User: How does an antibody grip a site made mostly of loops, where oily side chains sit among charged ones? My target is the UPF0173 metal-dependent hydrolase Caur_2542 from Chloroflexus aurantiacus.

Target: MATLGRNVTITLIGHGTFHLTTPEGRNILIDAWVDGNPVCPEPWKARVRENLAAIFVTHGHFDHIADLVDLARETGATVVCQYDMVPYLEGEGIPAAQLVGFNKGGTVTVADVRATMTTAHHSSTIYENGQIINLGTAAGYVLRFSNGFTVYHTGDTCVTMDMQIIGELYRPDLVILPIGDHFTMDPRQAAYALKLIGAKYAIPEHYGTFPILTGTPEALIEHCREFGVTTEVIALKPGESVS

Starting Fv: VH: EVQLVQSGAEVKKPGESLRISCKGSGYSFTDYYMHWVRQAPGQGLEWMGGINPSGGSTGYNQKFQGRVTISADKSISTAYLQWSSLKASDTAMYYCARLGYDFRGPFYFDYWGQGTLVTVSS VL: AIQLTQSPSSLSASVGDRVTITCSATQSVKWMHWYLQKPGQSPQLLIYKVSNRASGVPDRFSGSGSGTDFTLKISRVEAEDVGVYYCMQAWRYPYTFGQGTKVEIK

Predicted starting complex, target first:
């Protein structure tokens, strides 16, 4: 298991939900599928709620926001999301004072994290009462911590040349990216994304939870060799951390 | 073609241990969670917990946490429900059920085993 | 935990009757599922995701609802429909079933 050595702890909660502890000891969550998430370990259901400062939301699909409203109300955490999700979430009962909406290219500071919203090429909708509700466009995040450690979470996406620009501007130390195929990049596309980004570490996500998500970390590693990509792949199991 | 075949009925005394089994066939065993559902005599259905047979992670109904152990042996496509010390109140029919899914929505039990009757008499 | 309460707890119907069973949840759920347990048998999936019939389920069975209130209907009951009907949610852990509705055919 790799060691980051930068006072950041990253835990895979399951599927696409991640818990991070920042260098200043603040707890944040990226996405919110916890209580009904079949791969989330039981101890982590309680742990994600402990001293939770913020929840960063990539997009509005069920497998990313199913527990968002409950977690936000229970914890008081700041919810950071694409601007057009704000009215929906406020209507669902998240207090306006907890909502920070912004958009692609913007930067906000929440807790000790400077977060820049990036593009992601994916839909963002929810089914409610037989209707499709548009929650804006999907997003990724560049998270810059107080000690300079930088995490790029791509969100759900295909591979895109924007990733090269993001890599050049922000030089992320670690990337979190999907490899599951079908709804997102497959492992070969993800390996190419890592080539474009140039990070030292990568954590794959969004694979194996559903059978149609056939990508594997082993396939990602194989394709990294194919493209000459030296990024170290850290394949976390649910509940497993790297720090 | 999906079949869940459970081990046979058991008659036990309080304090004895027991492990019952559920063998899945007709599908890729590790692609689906396996769950256990209890039905006490004349009562309704009660979810006990489940297991991801690929990695072995489990989730339990709090009522049964510490009372039972759910495990799986993926090499023989079999899930298990185990007690270290049975009580008379454990007398029930026990079903295994495969957790199906839809990509836009929740999980549901799509296939069920035939049931294993466990009788614990004091 | 999300508790599911079915109504009625039991009913007696004649062949051809219209049967309606309701399931009320203590919290909003996105989807509800329905199972039938015929006498002496294991439960079988009847309706999933509110309104989708499982394979082999006749079209006399239909489901509807949203939020906290869900309904299963049998448009014209047949003798083979005898058994206990359960609603079920897997939206949140712990997964829960309704207490059941026993349907008898007289």

Model: It has to cover nonpolar surface without leaving buried charges unpaired. All structures and outcomes here are computed, and none is measured in an assay. H: and L: mark the binder's heavy and light chains, and target residues have no prefix. Numbering is sequential along each chain.

User: The start has no reliable pose, so its contacts are unknown. Could H:Y33V, H:F107L and L:K30L give it a tighter hold?

Model: No, the predicted hold stays equally poor. These aliphatic replacements leave the pose unresolved, and the start remains the working design.

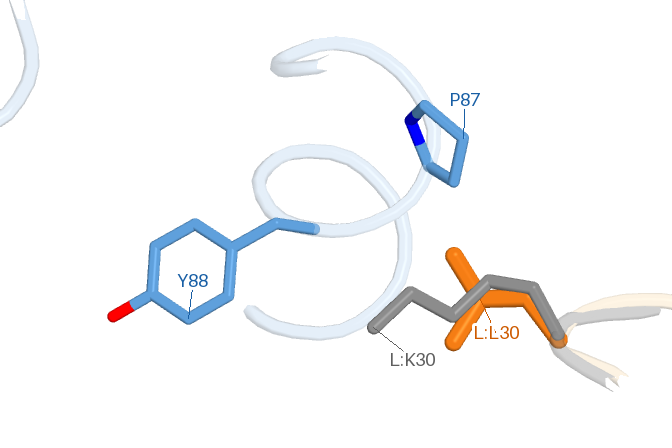
L:K30L is overlaid near Pro87 and Tyr88, with the old side chain gray, the new orange and target residues blue. Each close-up shows one of several predicted models, with close polar atoms joined by dashes; the description keeps to bonds found in a majority of the models.

User: Would a candidate with H:P106L, H:F107Y and L:R92I, in the CDR3 loops, bind better or worse?

Model: Neither; it is predicted to be just as poor and is set aside, with no dependable contacts to interpret.

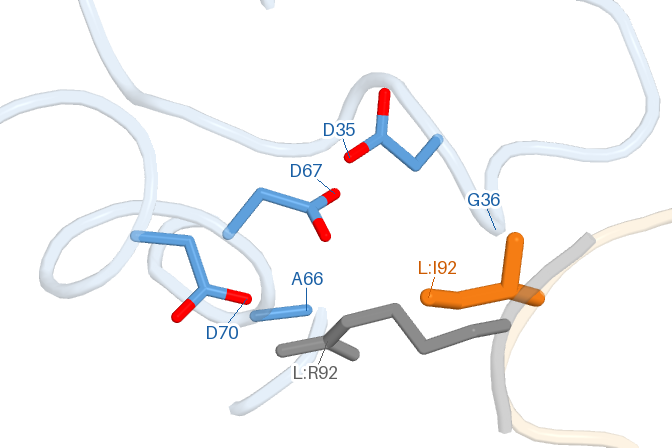
L:R92I is shown with Asp35, Asp67 and Asp70.

User: Do H:S54K, L:K49L and L:V50G, in the CDR2 loops, make the binder stick better?

Model: Yes, predicted binding improves, and all three carry forward. The pose is still too uncertain to say why.

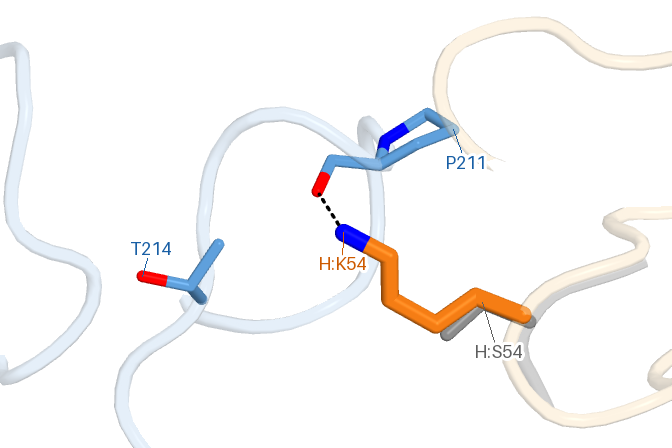
H:S54K is overlaid near Pro211 and Thr214.

User: Assess whether the CDR replacements H:D31S, H:K54S and H:P106V gain or lose affinity.

Model: They are expected to lose affinity and are dropped. Without a settled pose, the cause is unclear.

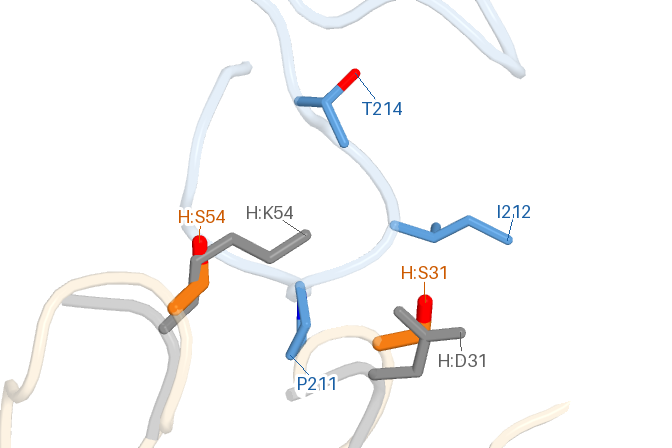
H:D31S and H:K54S appear with Pro211, Ile212 and Thr214.

User: Could H:D31K, L:K30R and L:W31F, in the CDR1 loops, tighten the hold?

Model: No, the modelled hold is looser, again with no trustworthy pose. The working design stands.

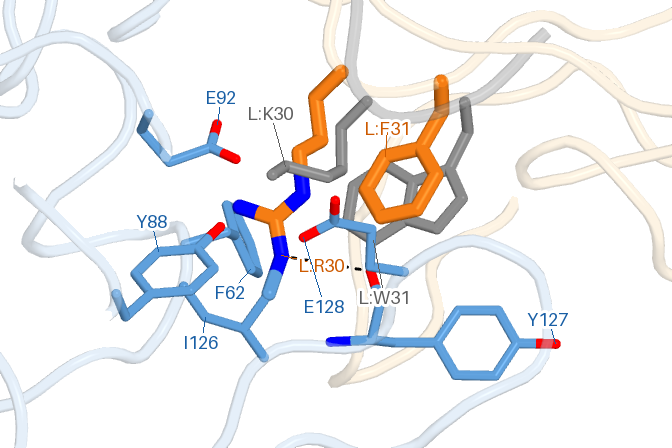
L:K30R and L:W31F appear with Phe62, Tyr127 and Glu128.

User: Would H:K54S with L:S28K and L:K30S bind better or worse?

Model: Better, by prediction, and this becomes the working design. A credible pose emerges, with L:Lys28 grazing Asp70 and neither new serine in steady contact. Moving the positive charge along CDR-L1 may suit that acidic spot, though no replacement is tested alone.

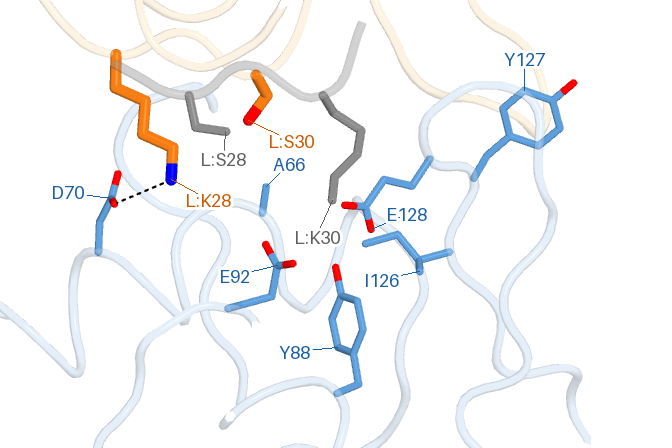
L:K30S and L:S28K appear with Ala66, Asp70 and Glu128.

User: H:Arg98, L:Ser30 and L:Ser55 make no lasting contact. Do H:R98K, L:S30R and L:S55T improve binding?

Model: Yes, computed binding improves, and all are kept. L:Arg30 forms a salt bridge with Glu128, while L:Asn52 comes to rest on Tyr127 and H:Phe103 leaves it. The new charge pair plausibly contributes.

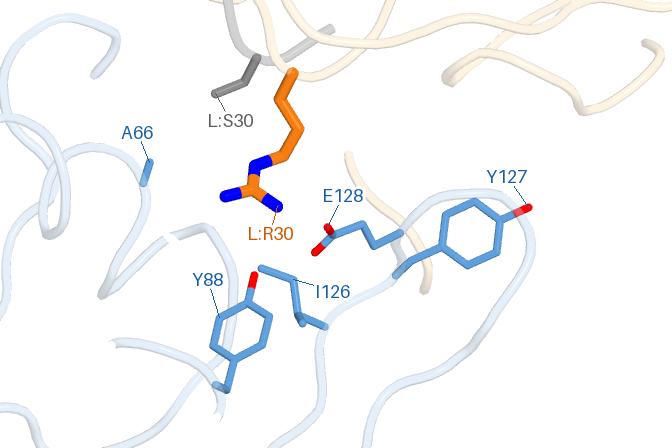
L:S30R is shown with Tyr127 and Glu128.

User: H:Tyr101 lies against Phe210, and L:Asn52 hydrogen-bonds to Tyr127. L:Arg92 pairs with Asp35 and Asp70, near the like charge of Arg49. Is affinity likely to rise or fall with H:Y101V, L:N52W and L:R92Y?

Model: It is predicted to fall slightly, so none is kept. The new side chains still touch Phe210, Tyr127 and Asp35, respectively, but both salt bridges go, as does the H:Asn52 bond to Gly208. Those losses may outweigh gains elsewhere, including a backbone hydrogen bond between H:Asp31 and Ile212.

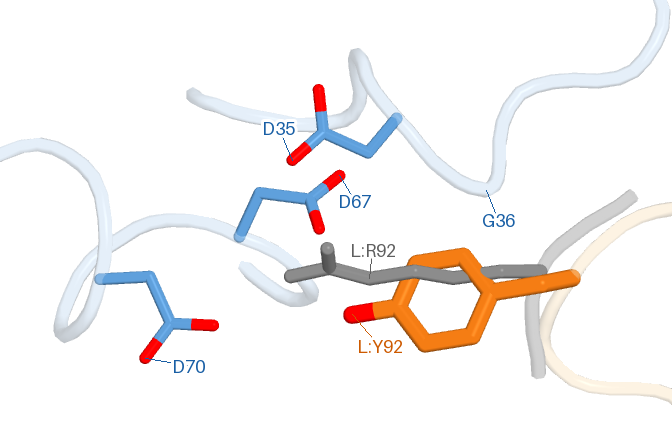
L:R92Y is shown with Asp35 and Asp70.

User: H:Asn52 bonds to the Gly208 backbone and touches Pro211, H:Arg104 lies on Tyr127, and L:Arg30 pairs with Glu128. Could H:N52F, H:R104V and L:R30V give a tighter hold?

Model: No, the predicted hold is far looser, and the candidate is dropped. No reliable pose remains. Nonpolar side chains cannot supply that hydrogen bond or salt bridge, which may matter, but the three effects cannot be separated.

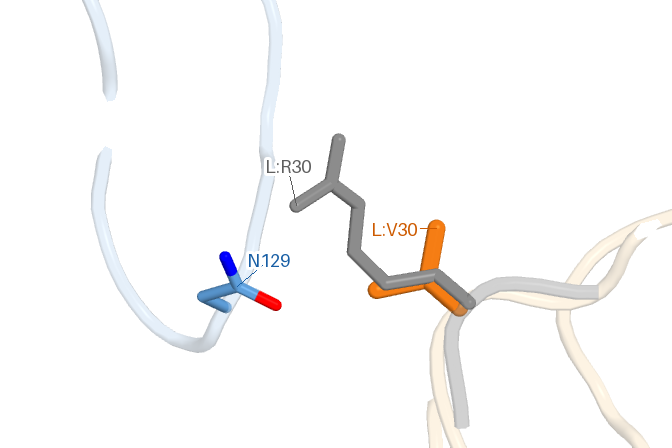
L:R30V is overlaid near Asn129.

User: H:Ser54 grazes Pro211, L:Arg30 has its salt bridge, and L:Thr55 has no steady partner. Would H:S54R, L:R30S and L:T55S bind better or worse?

Model: Neither; predicted binding is about the same, so the working design stays. H:Arg54 bonds to the Pro211 backbone and leans on Thr214, perhaps offsetting the lost Glu128 bridge.

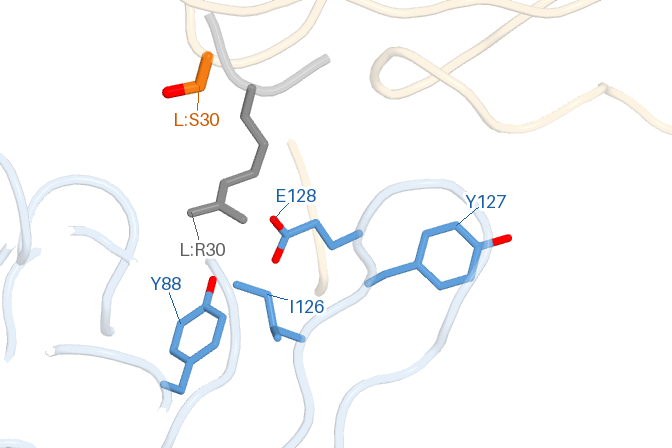
L:R30S is shown with Tyr127 and Glu128.

User: H:Gly59 and H:Lys98 lack stable contacts, while L:Arg30 still pairs with Glu128. Do H:G59Y, H:K98R and L:R30K make it stick better?

Model: Yes, modelled binding improves, and all carry forward. L:Lys30 settles against Ala66, H:Tyr59 brushes Val39, and H:Arg98 has no steady contact. L:Trp91 gains Asp35 and H:Phe103 regains Tyr127, while L:Arg92 shifts a salt bridge from Asp35 to Glu42 and L:Trp31 leaves Phe62. This wider repacking may explain the gain, and the Glu128 bridge looks dispensable.

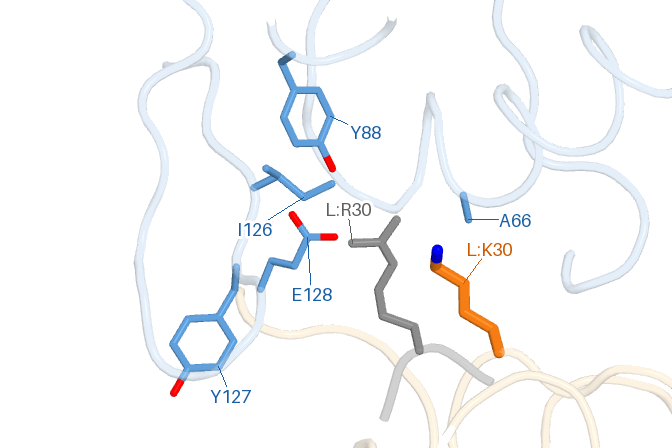
L:R30K is shown with Ala66 and Glu128.

User: Assess H:G50E, H:S57E and H:Y59K in CDR-H2, with framework H:Q65K. Of the old residues, only H:Tyr59 reaches the target, lightly at Val39.

Model: This candidate is expected to gain affinity and becomes the working design. H:Lys59 hydrogen-bonds to the Pro38 backbone, the other three make no steady contact, and H:Asn52 loses its Gly208 bond. Lysine's amine suits a backbone carbonyl, but trading one bond for another does not clearly explain the gain.

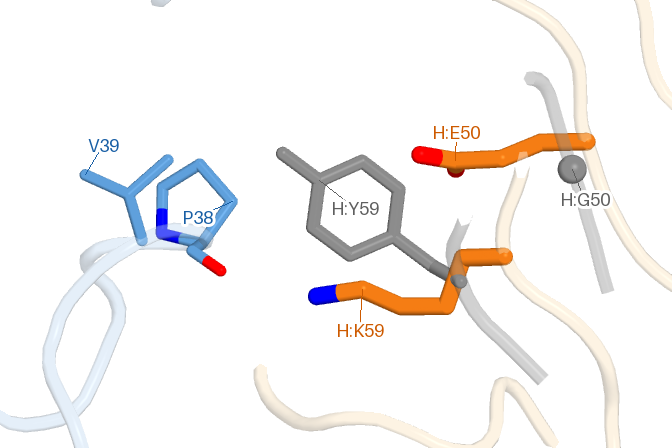
H:Y59K and H:G50E appear with Pro38 and Val39.

User: H:Ser54 skims Pro211 and Thr214, and H:Lys65 has no target partner. Could H:S54Y and H:K65Q tighten the hold?

Model: No, the predicted hold stays similar, and neither is kept. H:Tyr54 rests on Thr214, while L:Lys30 loses a hydrogen bond to the Ala66 backbone.

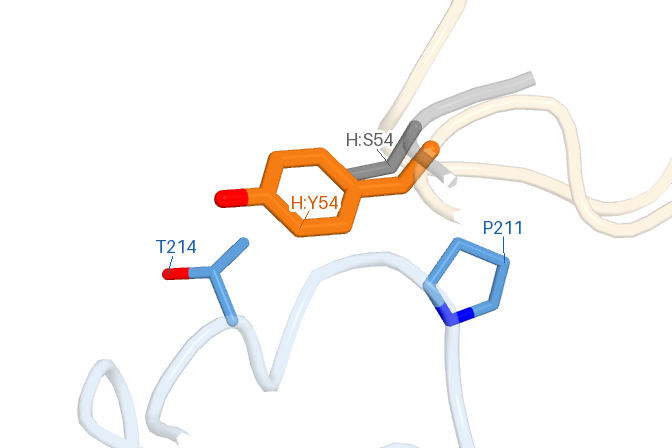
H:S54Y is shown with Pro211 and Thr214.

User: Would H:S54Y bind better or worse alongside H:E57D, which shortens a side chain with no steady contact?

Model: About the same as the working design, by prediction, so nothing changes. The ring again meets Thr214, and L:Arg92 loses its packing against Asp35.

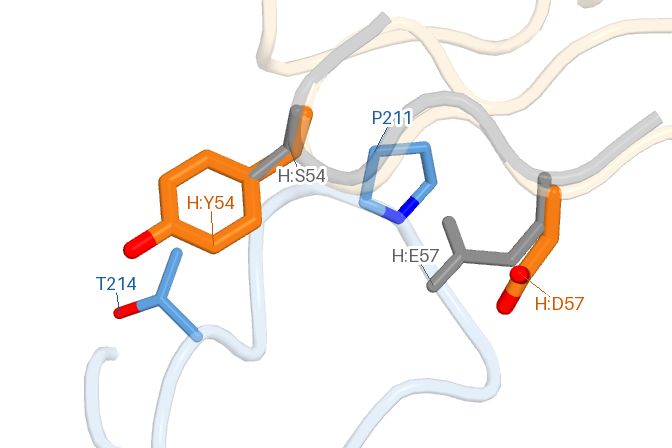
H:S54Y and H:E57D appear with Pro211 and Thr214.

User: Does H:S54Y help when paired with H:S28T, at a CDR-H1 position that also lacks contacts?

Model: No, computed binding stays roughly where it is, and the pair is set aside. Tyrosine meets Thr214 in all three candidates, here with nothing lost, so that packing seems to add little.

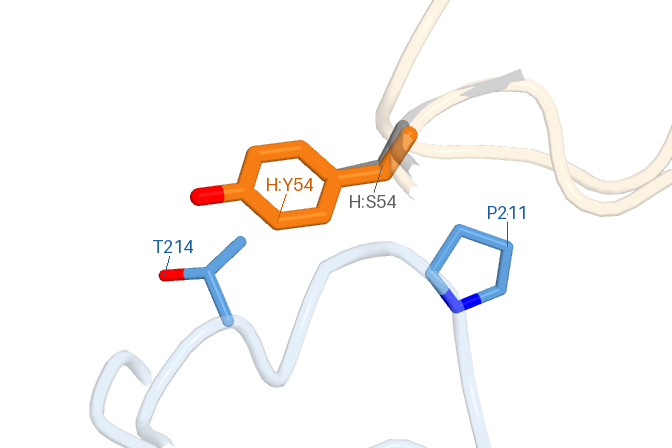
H:S54Y appears beside Pro211 and Thr214.

User: H:Arg104 in CDR-H3 lies against Tyr127. Is H:R104L alone likely to gain or lose affinity?

Model: It is predicted to lose affinity, so arginine stays. Leucine touches Ile126 and Tyr127, and H:Tyr101 gains Pro211 and Ile212. However, H:Phe103 trades Tyr127 and Ile132 for His61, and H:Pro106 leaves Phe62. Arginine may seat the whole loop better on the target's aromatic rings.

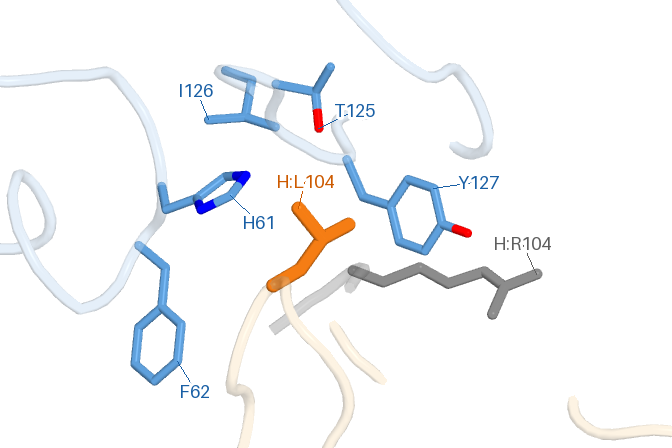
H:R104L is overlaid near Phe62, Ile126 and Tyr127.

User: H:Glu50 and H:Glu57 have no steady contacts, and H:Ser54 still skims Pro211 and Thr214. Could H:E50G, H:S54N and H:E57D give a tighter hold?

Model: Yes, the predicted hold is slightly tighter, and all are kept. H:Asn54 hydrogen-bonds to the Pro211 backbone, while H:Lys59 loses its Pro38 bond. The amide may help, but so may removing H:Glu50; the earlier H:Arg54 candidate also bonds to Pro211, with no net gain.

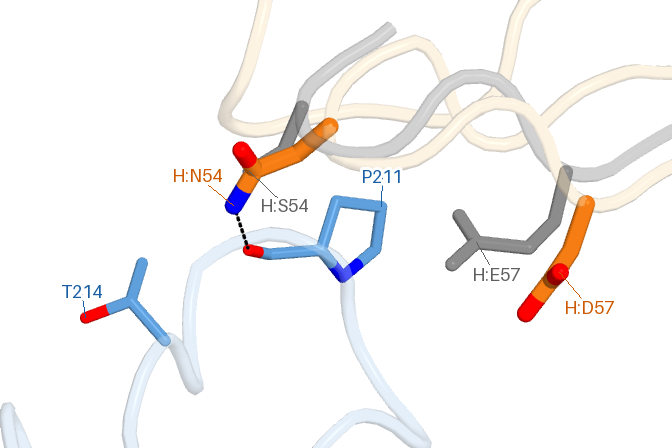
H:S54N and H:E57D appear with Pro211 and Thr214.

User: Which design is best overall, and what does this target want?

Model: That last candidate is predicted to bind far better than the start, with a confidently modelled interface. It carries H:S54N, H:S57D, H:G59K, H:Q65K, L:S28K, L:K49L, L:V50G and L:S55T.

Final Fv: VH: EVQLVQSGAEVKKPGESLRISCKGSGYSFTDYYMHWVRQAPGQGLEWMGGINPNGGDTKYNQKFKGRVTISADKSISTAYLQWSSLKASDTAMYYCARLGYDFRGPFYFDYWGQGTLVTVSS VL: AIQLTQSPSSLSASVGDRVTITCSATQKVKWMHWYLQKPGQSPQLLIYLGSNRATGVPDRFSGSGSGTDFTLKISRVEAEDVGVYYCMQAWRYPYTFGQGTKVEIK

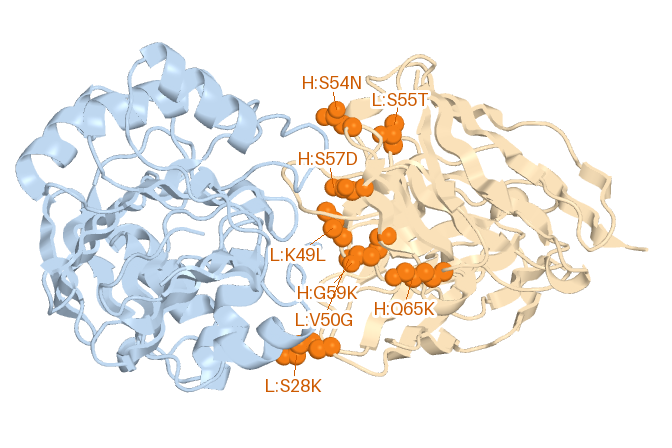
The final complex shows the target pale blue, the binder pale orange and side chains changed from the start as orange spheres.

The predictions favor a ring-rich CDR-H3 over the nonpolar surface: H:Tyr101 and H:Phe107 on Phe210, H:Pro106 on Trp33 and Phe62, and H:Phe103 with H:Arg104 on Tyr127. Only that arginine is tested alone.

Along the Thr209 to Ile212 loop, they favor side chains that bond to exposed backbone, as H:Tyr33 and H:Asn54 do, with H:Asp31 and H:Asn52 packed alongside. Around the acidic patch they favor long, positive side chains: L:Lys28 at Asp70, L:Arg92 at Glu42 and L:Lys30 at the Ala66 backbone. The aromatic L:Trp91 and L:Tyr93 cover Gly36 and Pro38.

They argue against leucine at H:104, and against the combinations that make H:52, H:104 and L:30 nonpolar or remove the L:Arg92 charge. Extra bulk at H:54 brings no predicted benefit.